# Editing a helical minibinder against an OsmC family peroxiredoxin

The starting design is a 68-residue minibinder that lays its second and third helices across a largely helical surface of its target, an OsmC family peroxiredoxin from Candidatus Thorarchaeota.

Target sequence: MHSLTGRNAFHSSWYSRPSDHDDHAKTSFVIRFAQAYVVQQMSDDDRYFPISLQWTGRKTGLLSVEGKDVIRTGVPLDDQDEASGYTPEDLFVASAAICYMNGFIEFTRKMHIEFKSFDCDAVGNLERVGRSFEITQIEMTARVTIESDEVRGKIERALELAAKYCFVGNSMKCPITHRVEISVT

Starting design: EMSPEEFLEAMEREIERARAEGDKELEDALRDLKDLFLIFVDDADNPEEAEEILRRFRRAFEEFLRSR

Folding the sequences together gives this model.
């Protein structure tokens, strides 16, 4: 049985419940403009992301995207010796982490700053919600190394913007929280 | 039409207004707008791109101001 515990407080909530009047229009407009602008500037022109999935027996499959290596998906059905593959949960959590990393890289490039390394660990929590189950939270820990404290503030801002304007993460129902560890080496 | 400097000053005034009124969500949104503007304009490849960025951000901000 999965553990439903573990929680960190770096919760971003740009989506307050607005009124139906002027306050909603003002804040919502600014947020929508910023989100659209970042997507336009930091995404490819592609709007459609086709994938192919071929069943290969039991609970396994081959996931194909044109021009990319095939990856194996799957969970054990009843046989402990079946080859393991990526689960839906793995891919859901991974997509948020990859988007976050790519956003961070793009912001550091646009801010003309450098970092030495980036690593991210992410955990999705599956929990009961009413009569069903959902991934209710993704917790991400980013670990960035830099050459000097001179760029620390800009690195922190790049991480913050990457978290806020991650369109894959923003497409998810669950909140995503971020812990950041920055070290000089 | 506001100069880049007048635009930044106007944004800073509205950020401070939102902070003083306790409107945290608006304050954060306006800070993001300012910082994104600066990031993208500083990264522009040429003056025409920088001017287009200015026009788009200024227009969005002016629309925000009309709603006040």
């Amino acid at each position: 049985m999965h553990s439903l515990t573990g929680r960190n407080a770096f919760h971003s909530s740009w989506y307050s419940r607005p009124s139906d009047h002027d306050d909603h229009a003002k804040t919502s407009f600014v947020i929508r403009f910023a989100q659209a602008y970042v997507v336009q500037q930091m995404s490819d022109d592609d709007r459609y992301f086709p994938i192919s999935l071929q069943w290969t027996g039991r609970k396994t499959g081959l996931l194909s995207v044109e021009g990319k290596d095939v990856i194996r998906t799957g969970v054990p059905l009843d046989d402990q010796d079946e080859a393991s593959g990526y689960t839906p949960e793995d891919l859901f959590v991974a997509s948020a982490a990859i988007c976050y990393m790519n956003g961070f890289i793009e912001f550091t490039r646009k801010m003309h700053i450098e970092f030495k390394s980036f690593d991210c660990d992410a955990v999705g929590n599956l929990e009961r919600v009413g009569r069903s189950f959902e991934i209710t939270q993704i917790e991400m820990t980013a670990r960035v190394t830099i050459e000097s404290d001179e760029v620390r503030g800009k690195i922190e801002r790049a991480l913050e913007l990457a978290a806020k304007y991650c369109f894959v993460g923003n497409s998810m129902k669950c909140p995503i929280t971020h812990r950041v560890e920055i070290s000089v080496t | 039409e506001m100069s880049p400097e007048e635009f930044l000053e106007a944004m800073e005034r509205e950020i401070e207004r939102a902070r003083a009124e306790g409107d945290k969500e608006l304050e954060d949104a306006l800070r993001d707008l300012k910082d994104l503007f600066l990031i993208f304009v500083d990264d522009a490849d040429n003056p025409e791109e920088a001017e287009e960025i200015l026009r788009r951000f200024r227009r969005a901000f002016e629309e925000f101001l009309r709603s006040r």

The binder's second helix sets Leu36 among target Ala34, Val38, Phe107, Leu161 and Tyr165, while its aspartates pair with nearby positive charges. The third helix covers target Phe29, Phe33 and Tyr37. All structures and binding effects here come from a computer model, not from measurement.

Each mutant is made from, and compared with, the incumbent, the best design so far. Edits always refer to binder positions and carry forward only when the mutant becomes the incumbent.

## Mutant 1: S67K

What does S67K do at the end of the third helix?

Prediction: It is expected to help, and this mutant becomes the incumbent. Serine touches only target Lys26, whereas lysine also reaches Phe29. Its long hydrocarbon stem probably covers enough surface to offset the neighboring positive charge.

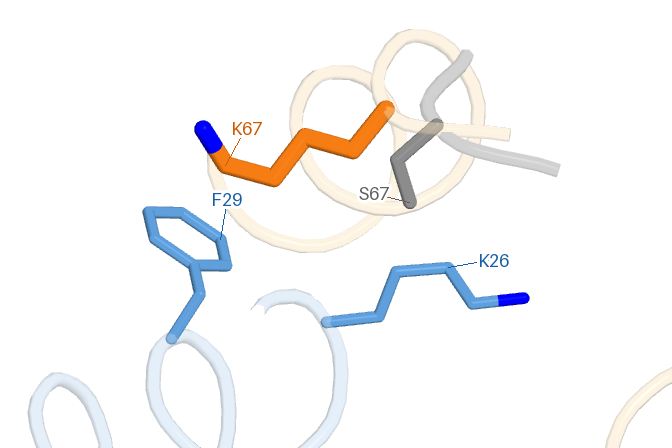
S67K is shown with the old side chain in gray, the new one in orange, and target Lys26 and Phe29 in blue. Here and below, any dashes link polar atoms that lie close in one sampled model; some don't hold up in repeat predictions, and the text doesn't count them.

## Mutant 2: L33T and A60E

How do L33T in the second helix and A60E in the third fare together?

Prediction: The pair scores far below the incumbent. Threonine nearly loses leucine's contacts with target Val30 and Phe33, while glutamate takes alanine's place against Phe33. Both bring polarity to a greasy patch, a plausible cost, though their shares cannot be separated.

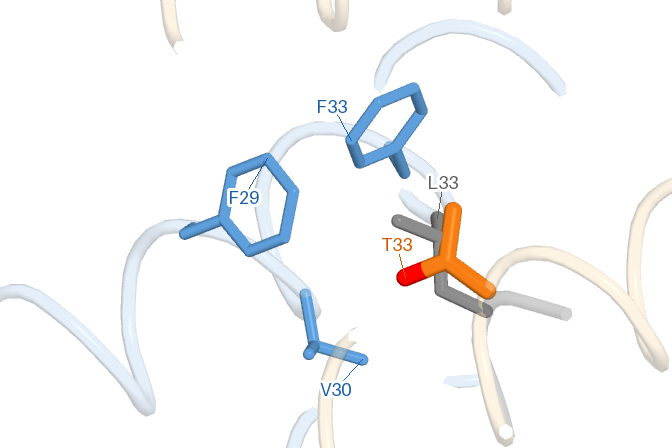
L33T is shown with target Phe29, Val30 and Phe33.

## Mutant 3: A29T

What follows when A29T adds a branched side chain to the second helix?

Prediction: The mutant is predicted to bind much worse. Alanine nestles against target Val30 and Ile31. Threonine leaves Ile31 and hydrogen-bonds to target Thr27, and the binder moves, loosening contacts with target Phe33 and Ala34. The site seems too tight for the extra bulk.

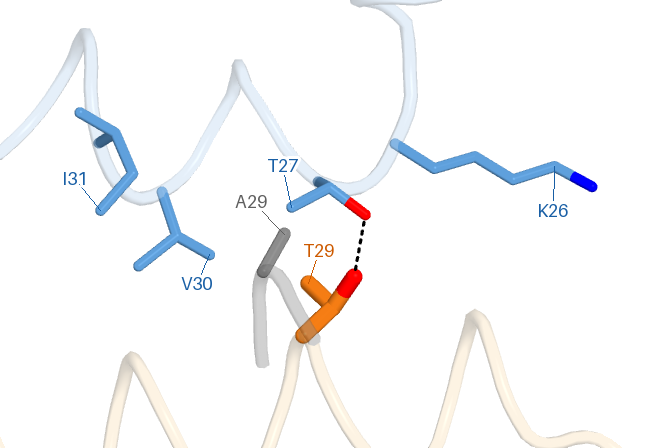
A29T appears beside target Thr27, Val30 and Ile31.

## Mutant 4: L36D and R56Q

What happens with L36D in the second helix and R56Q in the third?

Prediction: These edits are predicted to be very harmful. Binder Leu36 sits in the target's hydrophobic cluster, and Arg56 lies against target Tyr37 and hydrogen-bonds to Gln40. The mutant cannot be placed reliably, so its contacts are unknown. Burying a charge in leucine's place is a likely cause, but is not tested alone.

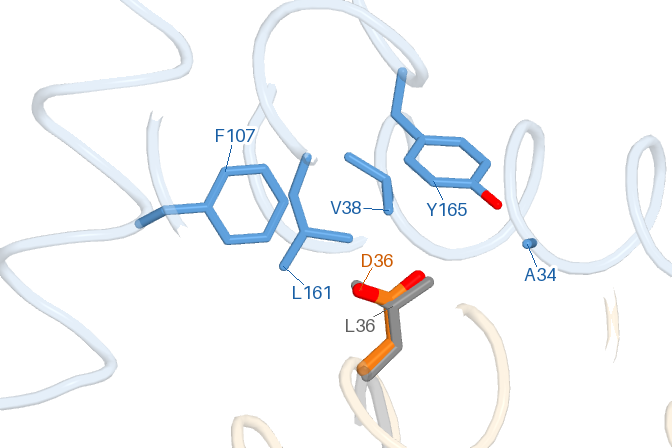
L36D is overlaid on the earlier pose, among target Ala34, Val38, Phe107, Leu161 and Tyr165.

## Mutant 5: F57I

How does the third helix respond when F57I trades a ring for a branched chain?

Prediction: The edit is predicted to diminish binding sharply. Phenylalanine contacts target Phe33 and Tyr37, but with isoleucine the model finds no dependable arrangement. Hydrophobicity alone appears insufficient here, and the ring's shape and reach probably matter.

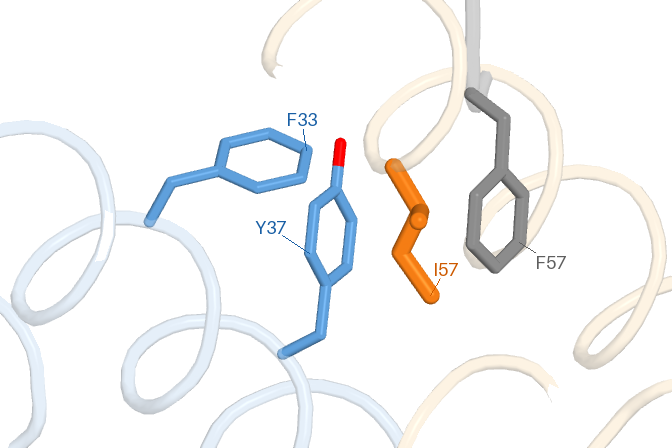
F57I is drawn with target Phe33 and Tyr37.

## Mutant 6: F57Y

What about F57Y, which keeps that ring and adds a hydroxyl?

Prediction: It scores far below the incumbent. Tyrosine still meets target Phe33 and Tyr37, but the binder repositions, its Phe40 leaving target Met42 and its Lys67 leaving target Phe29. Together with isoleucine, this suggests a site closely fitted to a plain phenyl ring.

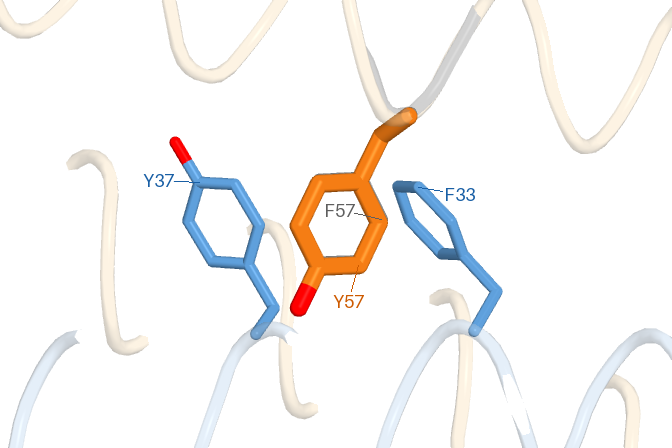
F57Y is shown near target Phe33 and Tyr37, with the old binder overlaid on the new pose.

## Mutant 7: E25Q and A60Y

What comes of pairing E25Q, early in the second helix, with A60Y in the third?

Prediction: The combination is expected to hurt. Tyrosine keeps alanine's contact with target Phe33 and adds Phe29. Glutamate grazes target His24 and Thr27, and glutamine only Thr27. These contacts do not explain the decline.

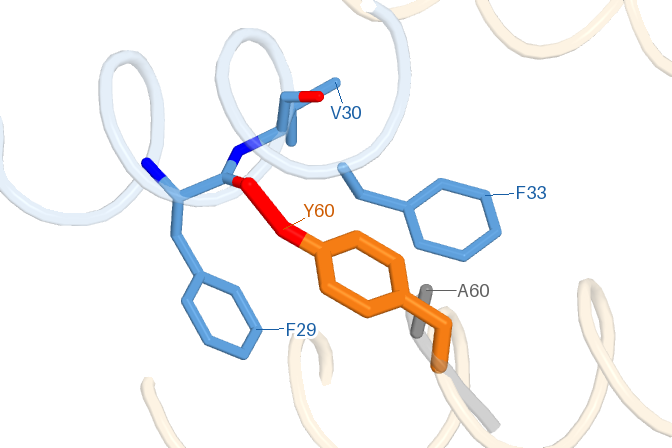
A60Y appears with target Phe29, Val30 and Phe33.

## Mutant 8: E25Q and E63D

And if E25Q comes with E63D, which shortens an acid in the third helix?

Prediction: This mutant is predicted to bind worse. Aspartate touches target Phe29 as glutamate does, and binder Gln25 again only brushes target Thr27. E25Q is common to this loss and the previous one, but its partners could equally be responsible.

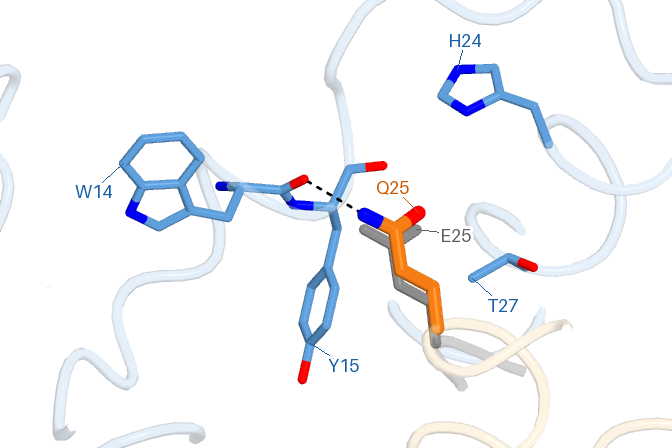
E25Q is shown with target Trp14, Tyr15, His24 and Thr27.

## Mutant 9: F40Y and A60P

Where do F40Y in the second helix and A60P in the third leave the design?

Prediction: It scores far below the incumbent. Binder Phe40 spans target Tyr37, Gln41, Met42 and Lys110, while tyrosine retains only Lys110 as the binder moves. Proline loses alanine's contact with target Phe33. Lacking a backbone NH, it may also distort the helix, so either edit could be costly.

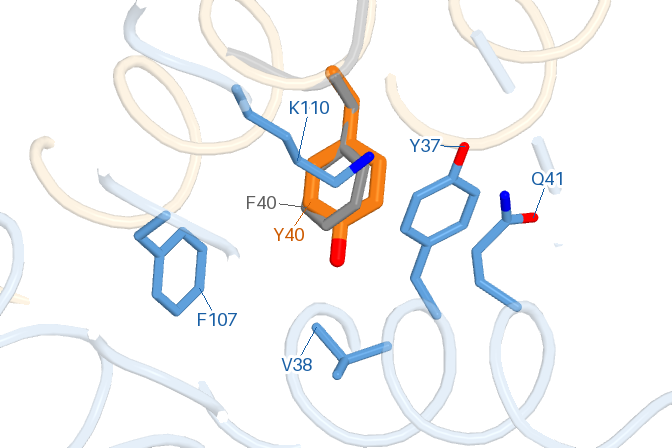
F40Y is shown near target Tyr37, Gln41 and Lys110, with the old binder overlaid on the new pose.

## Mutant 10: I39L

What is the effect of I39L, which moves a branch point in the second helix?

Prediction: It is expected to hurt badly. Leucine keeps isoleucine's contacts with target Lys110 and Met111 and touches Phe107 too. However, the binder settles differently, with Leu36 leaving target Ala34 and Asp43 approaching the like-charged target Glu106. Side-chain shape here may set how the whole helix lies.

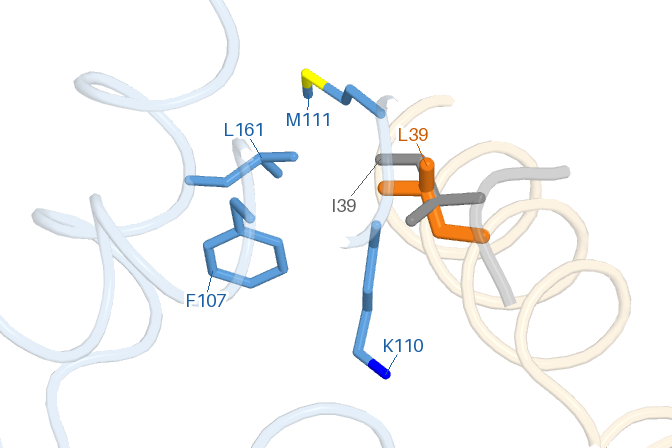
I39L is drawn among target Phe107, Lys110, Met111 and Leu161.

## Mutant 11: E25A and I53V

What results when E25A and I53V trim a side chain on each contacting helix?

Prediction: The pair is predicted to boost binding, and both edits join S67K in the incumbent. Alanine keeps only a faint contact with target Thr27, dropping His24, and valine skims target Tyr37 as isoleucine does. Alanine's preference for helices might contribute, but the contacts give no clear reason, and neither edit is isolated.

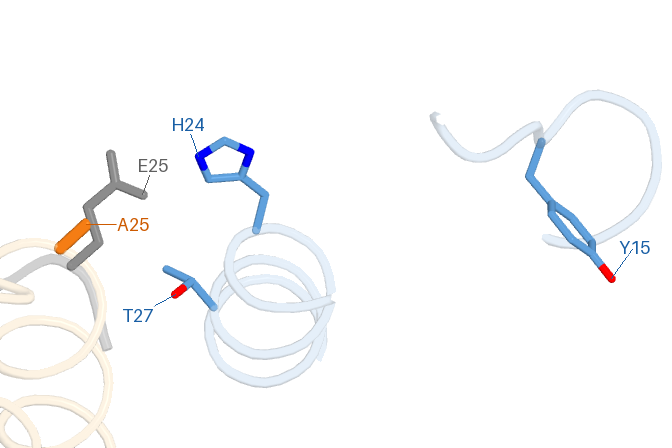
E25A appears with target Tyr15, His24 and Thr27.

## Mutant 12: L30F and F64W

How does the design take the larger side chains of L30F and F64W, in the second and third helices?

Prediction: It is predicted to bind far worse. Phenylalanine meets target Val30 more fully than leucine does. Tryptophan keeps the contacts with target Lys26, Phe29 and Val30 and hydrogen-bonds to the Lys26 backbone. Yet binder Lys67 loses its hold on Lys26 and Phe29, suggesting that the added bulk displaces a useful neighbor.

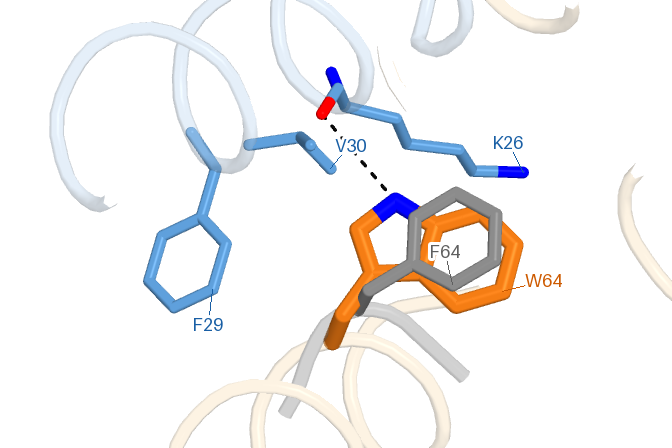
F64W is shown with target Lys26, Phe29 and Val30.

## Mutant 13: D32E and F40M

What do D32E and F40M, both in the second helix, do together?

Prediction: They are predicted to diminish binding greatly. Binder Asp32 forms salt bridges with target Arg157 and Lys164 and a hydrogen bond with Tyr165, while binder Phe40 covers the patch around target Tyr37. The mutant has no trustworthy placement, and either the longer acid or the missing ring could be why.

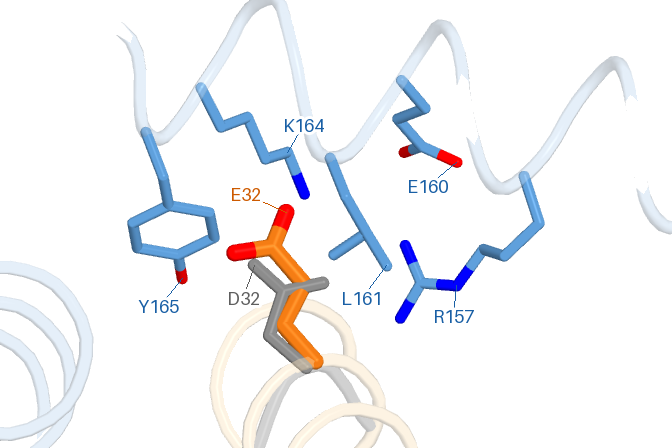
D32E is overlaid on the earlier pose, near target Arg157, Glu160, Lys164 and Tyr165.

## Mutant 14: D42Q and R56Y

How does D42Q, late in the second helix, fare alongside R56Y in the third?

Prediction: The mutant scores far below the incumbent. Where aspartate hardly reaches target His112, glutamine hydrogen-bonds to it and to the Met111 backbone. Tyrosine lies against target Phe33, Tyr37 and Gln40 but lacks arginine's hydrogen bond to Gln40. Binder Leu33 and Phe57 both lose target Phe33, so the new contacts may come at the expense of more valuable ones.

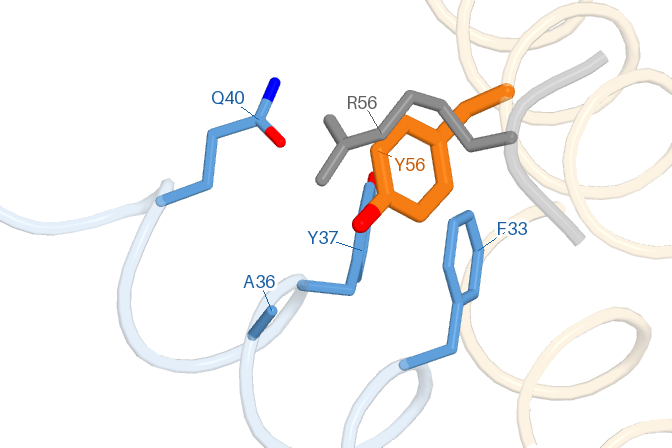
R56Y is drawn with target Phe33, Tyr37 and Gln40.

## Mutant 15: D28Q and D43S

What happens when D28Q and D43S remove negative charges from the second helix?

Prediction: The edits are predicted to be strongly harmful. Glutamine loses aspartate's light contact with target Lys164, and serine gives up the salt bridge to target Lys110, touching Met111 instead. Binder Asp32 also loses its links to target Arg157 and Tyr165. Despite new contacts elsewhere, poorer charge pairing is a plausible explanation.

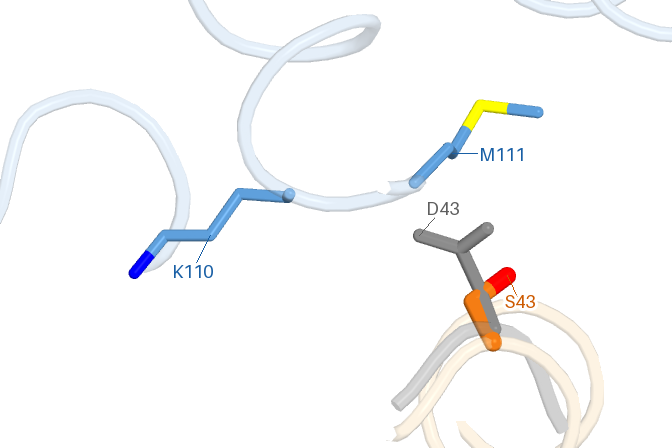
D43S is shown near target Lys110 and Met111, with the old binder overlaid on the new pose.

## Mutant 16: D32E

What does D32E do by itself?

Prediction: It is expected to hurt severely. Even with binder Phe40 intact, the model cannot settle on a placement. The charge is unchanged, so the network with target Arg157, Lys164 and Tyr165 probably depends on aspartate's shorter reach. The effect of F40M alone stays unknown.

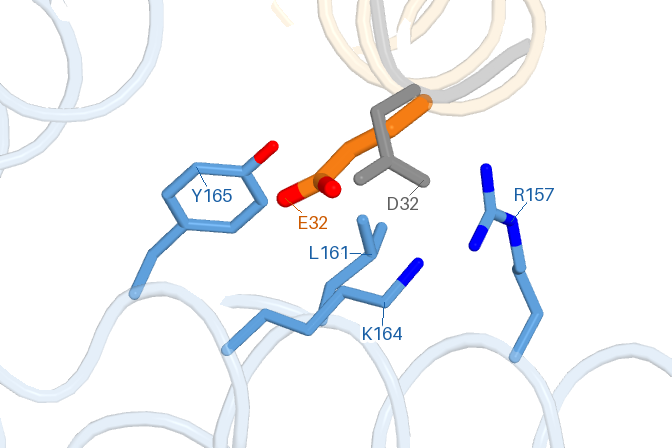
D32E is overlaid on the earlier pose, beside target Arg157, Leu161, Lys164 and Tyr165.

## Mutant 17: K24F and K67M

What follows when K24F and K67M replace lysines in the second and third helices?

Prediction: The mutant is predicted to bind better and becomes the incumbent. Methionine keeps the contacts with target Lys26 and Phe29 and adds target Ala25, plausibly offering lysine's reach without its repelling charge. Binder position 24 makes no consistent target contact before or after, but K24F may still contribute. Binder Asp28 also gains a salt bridge to target Lys164, while nearing the like-charged Glu160.

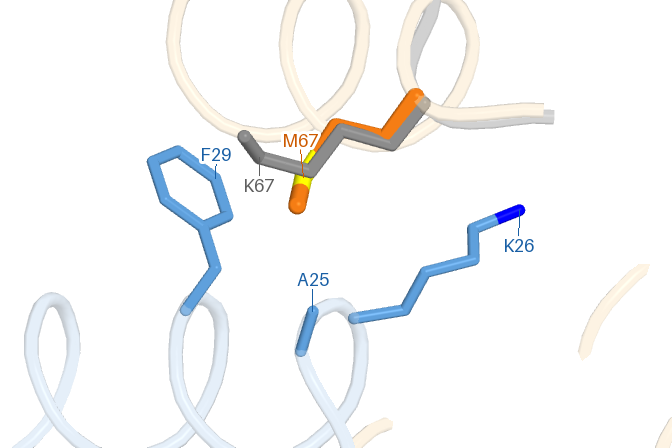
K67M is shown near target Ala25, Lys26 and Phe29, with the old binder overlaid on the new pose.

## The resulting design

The best design overall is mutant 17, carrying K24F, E25A, I53V and S67M relative to the start. It scores far above the starting design, and its interface is modelled with confidence.

Final design: EMSPEEFLEAMEREIERARAEGDFALEDALRDLKDLFLIFVDDADNPEEAEEVLRRFRRAFEEFLRMR

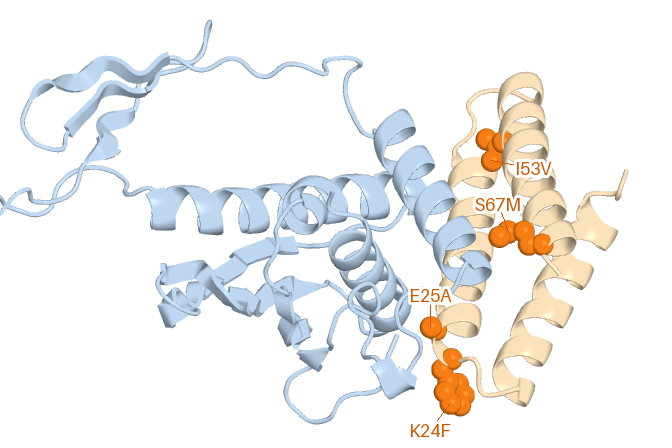
The final complex shows the target in pale blue and the binder in pale orange, with side chains that differ from the start as orange spheres.

## What this target wants from a binder

The predictions favor a closely fitted hydrophobic center. On the binder, that means leucines at 33 and 36, isoleucine at 39, and phenylalanines at 40, 57 and 64, with small alanines at 29 and 60. Single edits support the choices at 29, 39 and 57, while the others rest on contacts and paired edits.

Around that center, they favor binder acids facing the target's positive charges: Asp32 above all, against Arg157 and Lys164, with Asp35 at Arg157 and Asp43 at Lys110. Binder Arg56 supplies a hydrogen bond to target Gln40.

The predicted gains lie at the edges, with a long side chain at binder position 67 reaching target Phe29 and, as a pair, smaller residues at 25 and 53. The predictions argue against adding polarity or bulk to the center, and against assuming that a conservative swap such as D32E, I39L or F57Y is harmless.